The binder covered a surface of loops, helix faces and exposed strand on the PpiC domain of the chaperone SurA from Methylobacillus flagellatus. At its centre lay a loop mixing acidic and hydrophobic side chains. All structures and binding effects described here were computed, not measured.

Target sequence: QDEFEVAHILIRAPEESTPEELQKLKAKAEAALKELQSGADFAQVSAGYSDAPNALEGGILGWKASSQLPSLFVDALQALQPGQLSPVLRSPNGYHILKLLN

Starting antibody Fv: VH: EVQLVQSGAEVKKPGESLKISCKGSGYTDNDFTFGWVRQMPGKGLEWMGIIHLEDLLKRYSPSFQGQVTISADKSITTAYLQWSSLKASDTAMYYCARQEDDLFTGVFILWGQGTLVTVSS VL: DIVMTQTPLSSPVTLGQPASISCRSSQSLDDFLFPFGLSWLQQRPGQPPRLLIYENSKRFSGVPDRFSGSGAGTDFTLKISRVEAEDVGVYYCMQHYMMPFTFGGGTKVEIK

Binder residues carry H: (heavy) or L: (light), target residues have no prefix, and numbering is sequential along each chain. Initially, CDR-H2 and CDR-L3 held the central loop, Ser50 to Glu57, while CDR-L1 reached a hydrophobic patch around Leu61, Pro70 and Phe73.

Trial 1 changed H:Lys58 to Met in CDR-H2 and L:Tyr97 to Ser in CDR-L3. The predicted consequence was stronger binding, and both were kept. These positions only grazed the target before and after, and H:Thr105 lost a hydrogen bond to Glu57, so the contacts left the gain unexplained.

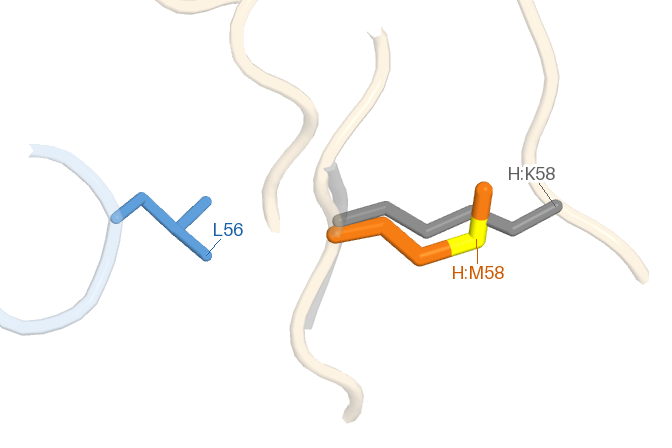
H:Lys58 to Met near Leu56, with the old side chain gray, the new one orange and the target blue. The close-ups each come from a single predicted structure, whose polar contacts are dashed; a bond that most other predictions lack is treated as absent in the text.

When trial 2 introduced H:Thr33 to Asn, L:Phe32 to Leu and L:Met98 to Ala, the modelled complex was tighter, and all were carried forward. In CDR-H1, H:Asn33 gained a hydrogen bond to Glu57, plausibly because its amide reached farther than threonine's hydroxyl. L:Leu32 still covered Gln68, Leu69 and Pro70, while L:Ala98 gave up methionine's packing against Leu10, Arg12 and Asn93.

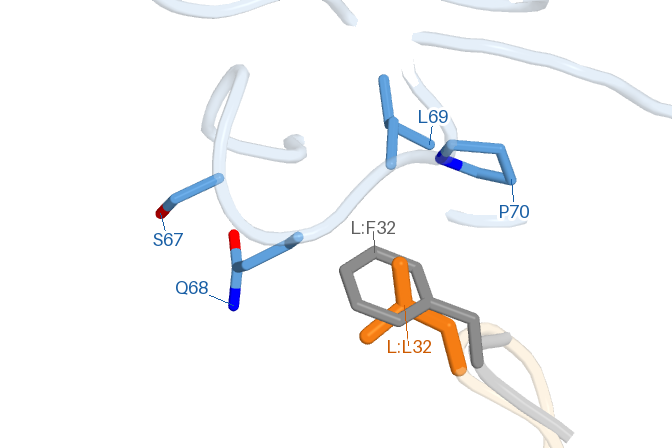
L:Phe32 to Leu beside Gln68, Leu69 and Pro70.

Trial 3's variant, H:Asp55 to Asn with L:Met99 to Leu, was predicted to bind tighter than the best design so far and replaced it. Unlike aspartate, asparagine can donate a hydrogen bond, and H:Asn55 formed one with the Leu56 backbone. L:Leu99 lost contact with Ala55 but preserved the main-chain hydrogen bond to Asp51.

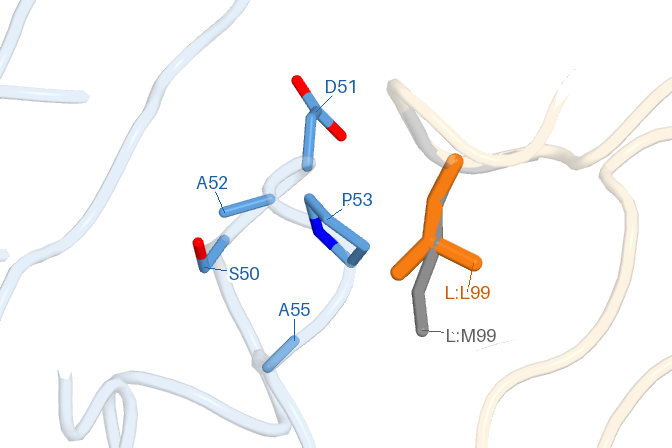
L:Met99 to Leu beside Asp51 and Ala55.

What H:Met58 to Trp, H:Thr105 to Phe and L:Leu33 to Ile did in trial 4 was leave predicted binding about as it was, so none was kept. H:Phe105 found new packing on Pro53, Asn54 and Glu57, and L:Ile33 traded His8 for Pro70. Meanwhile H:Arg59 lost its salt bridge to Asp51, perhaps offsetting any gain.

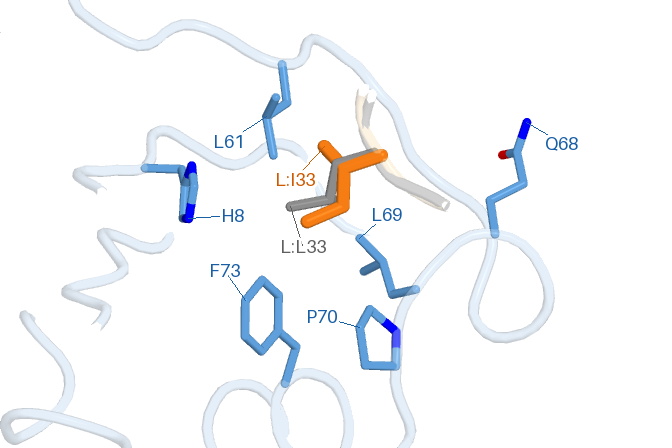
L:Leu33 to Ile among His8, Leu61, Pro70 and Phe73.

Trial 5 changed H:Arg59 to Lys, L:Leu99 to Lys and L:Phe101 to Tyr. The computed consequence was far weaker binding, and the set was discarded. The original residues had gripped the central loop: H:Arg59 at the Ser50 backbone and Asp51, L:Leu99 at Asp51, and L:Phe101 at Pro53. The variant could not be placed reliably on the target, so disruption of this grip was only a likely explanation.

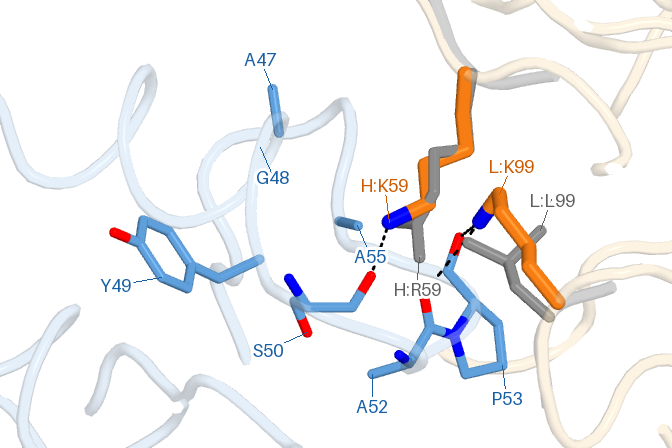
H:Arg59 to Lys and L:Leu99 to Lys near Ser50, Pro53 and Ala55.

With H:Leu57 to Tyr and L:Phe34 to Asn in trial 6, the modelled complex was weaker, and both were dropped. H:Tyr57 extended its packing from Ala47 to Gln44 and Leu56. However, L:Asn34 retained only Pro53, where phenylalanine had also covered Ala52, Asn54 and Leu61. A small polar amide was probably a poor replacement for that broad ring.

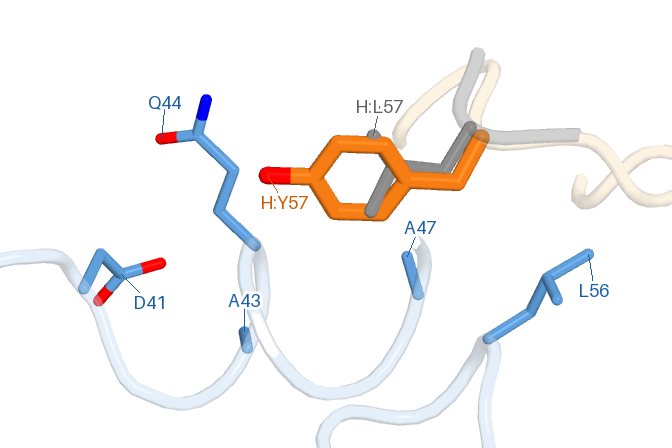
H:Leu57 to Tyr beside Gln44, Ala47 and Leu56.

Trial 7's variant, carrying H:Leu57 to Phe, H:Met58 to Thr and H:Thr105 to Val, was expected to bind much like the best design so far, which stayed. H:Phe57 added Ala43 and Gln44 on the helix and H:Val105 met Pro53, but the salt bridge from H:Arg59 to Asp51 disappeared.

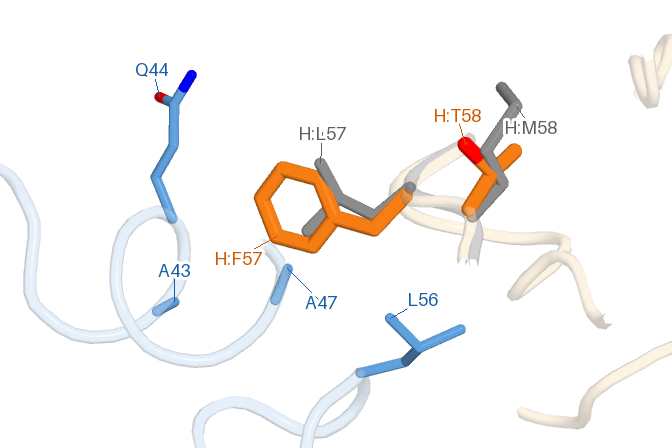
H:Leu57 to Phe and H:Met58 to Thr near Ala43, Gln44, Ala47 and Leu56.

In trial 8, H:His52 to Asn, H:Leu57 to Phe and H:Met58 to Thr boosted predicted binding and were adopted. H:Asn52 kept histidine's packing on Leu56 and added a hydrogen bond to its backbone, while H:Phe57 spanned the helix and Leu56. Comparison with trial 7 suggested that H:Asn52 mattered, although this design also retained H:Thr105 and the salt bridge.

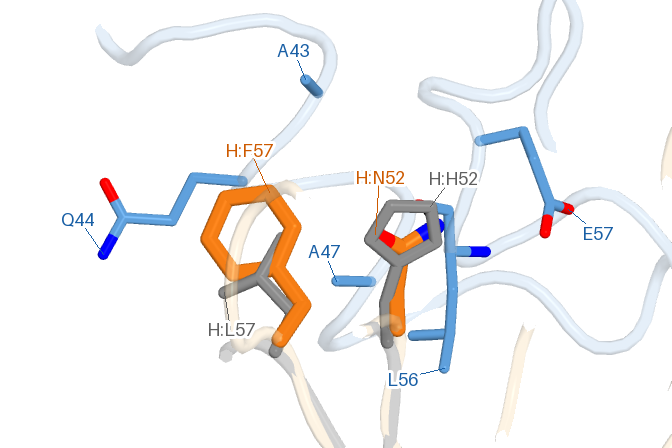
H:Leu57 to Phe and H:His52 to Asn near Gln44, Ala47, Leu56 and Glu57.

Trial 9 changed H:Phe57 to Leu and L:Leu99 to Tyr. The predicted result was roughly preserved binding, and neither was kept. H:Leu57 withdrew to Ala47 alone, whereas L:Tyr99 kept the main-chain bond and spread over Ala52, Pro53 and Ala55. The loss and gain may have cancelled.

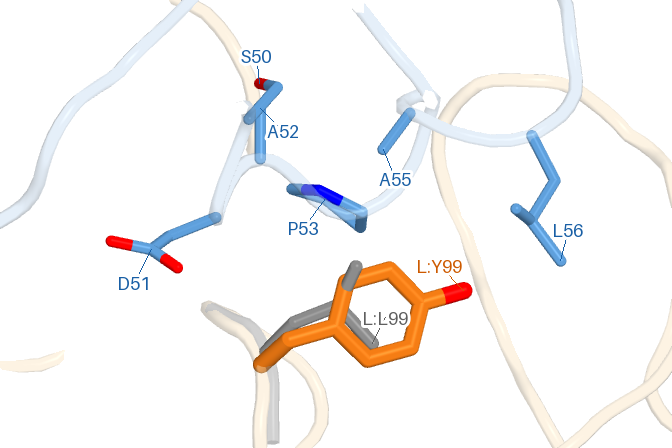
L:Leu99 to Tyr beside Asp51, Ala52, Pro53 and Ala55.

When trial 10 introduced H:Glu54 to Lys, H:Asp101 to Leu, L:Leu33 to Ile and L:Ser97 to His, the computed complex was tighter, and all were retained. In CDR-H3, H:Leu101 lay against Glu57, where aspartate had made no lasting contact, and L:Ile33 added Pro70. H:Lys54 stayed off the target and L:His97 merely brushed Pro53. Removing negative charges may also have eased the approach to the acidic loop.

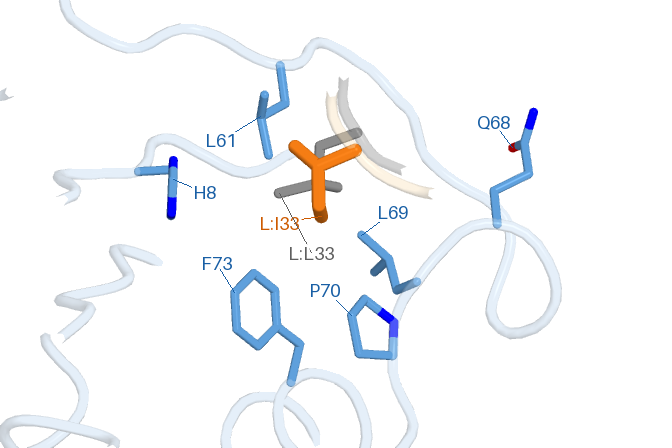
L:Leu33 to Ile beside Leu61, Pro70 and Phe73.

Against the best design so far, trial 11's variant with H:Asn30 to Thr, H:Phe57 to Leu and L:Phe36 to Gly was predicted to bind about equally, and was set aside. Neither H:30 nor L:36 engaged the target before or after. H:Leu57 lost Ala43 and Leu56, and H:Arg59 and L:Asp31 lost hydrogen bonds, without evident net cost.

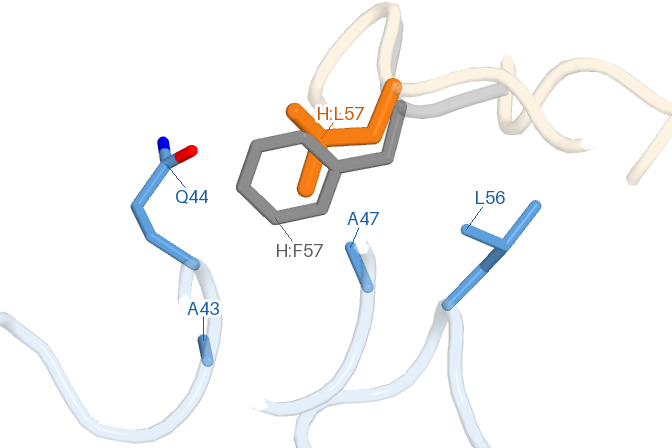
H:Phe57 to Leu near Ala43, Gln44, Ala47 and Leu56.

What H:Asn33 to Lys, H:Ile51 to Tyr and L:Leu99 to Met did in trial 12 was reduce predicted binding, so they were dropped. H:Lys33 replaced the hydrogen bond to Glu57 with a salt bridge, L:Met99 regained Ala55, and H:Tyr51 lost a faint touch on Leu56. These contacts did not explain the decline; the cost of desolvating lysine or accommodating tyrosine might.

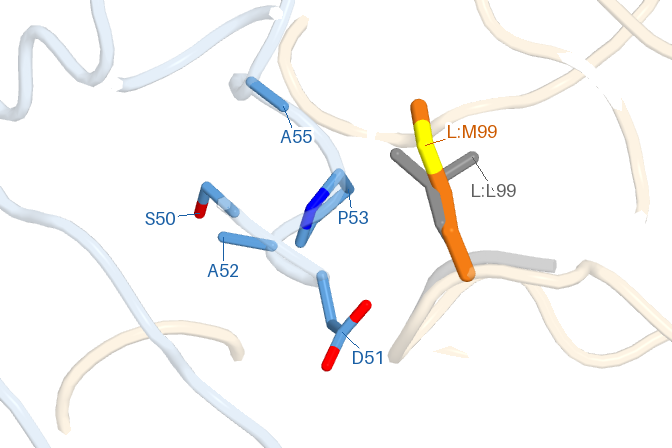
L:Leu99 to Met beside Asp51 and Ala55.

Trial 13 changed H:Phe57 to Leu, H:Thr105 to Val and L:Phe34 to Tyr. The modelled consequence was essentially unchanged binding, and the set was not adopted. L:Tyr34 preserved the ring's packing and added hydrogen bonds to His8 and Asn54, but H:Leu57 covered only Ala47 and H:Val105 lost Pro53.

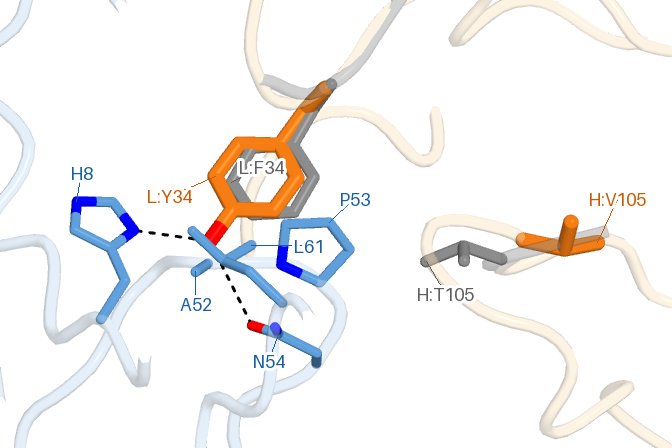
L:Phe34 to Tyr and H:Thr105 to Val with His8, Pro53, Asn54 and Leu61.

With H:Ile51 to Leu, L:Gln27 to Tyr and L:Leu32 to Tyr in trial 14, the predicted complex was weaker, and none was kept. L:Gln27 had hydrogen bonded to Arg12, whereas tyrosine lay against Asn93, which lost its bond to L:Asp31. L:Tyr32 lost Gln68, and H:51 remained marginal. The forfeited polar contacts were a plausible cause.

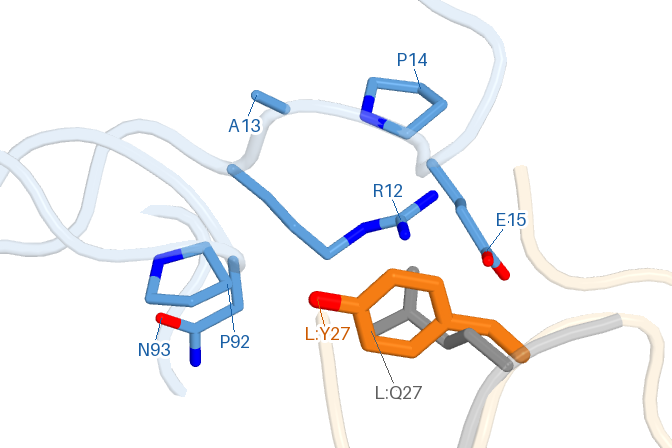
L:Gln27 to Tyr near Arg12 and Asn93.

The best design overall came from trial 10 and was predicted to bind far better than the start, with a confidently modelled interface.

Final sequence: VH: EVQLVQSGAEVKKPGESLKISCKGSGYTDNDFNFGWVRQMPGKGLEWMGIINLKNLFTRYSPSFQGQVTISADKSITTAYLQWSSLKASDTAMYYCARQELDLFTGVFILWGQGTLVTVSS VL: DIVMTQTPLSSPVTLGQPASISCRSSQSLDDLIFPFGLSWLQQRPGQPPRLLIYENSKRFSGVPDRFSGSGAGTDFTLKISRVEAEDVGVYYCMQHHALPFTFGGGTKVEIK

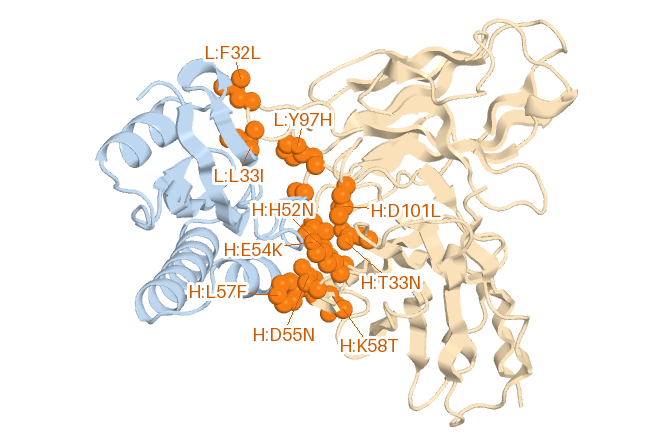
The final complex, with the target pale blue, the binder pale orange and side chains that differ from the start as orange spheres.

The predictions favored a binder that surrounded the central loop. On one side, H:Arg59 paired with Asp51 and nearby backbone, L:99 supplied a main-chain bond with leucine, methionine or tyrosine alike, and L:Phe101 covered Pro53. On the other, neutral asparagines at H:33, H:52 and H:55 hydrogen bonded to Glu57 or the Leu56 backbone, flanked by hydrophobic H:Ile50 and H:Leu101. Farther out, the models favored an aromatic ring at L:34, aliphatic residues at L:32 and L:33, phenylalanine or leucine at H:57, and glutamine at L:27 facing Arg12.

They disfavored, most strongly, lysines at H:59 and L:99 combined with tyrosine at L:101. Sets that removed the L:34 ring, put lysine at H:33, replaced H:Ile51 or placed tyrosines at L:27 and L:32 also fared worse. Because substitutions always came in groups, each single-position preference remained an inference.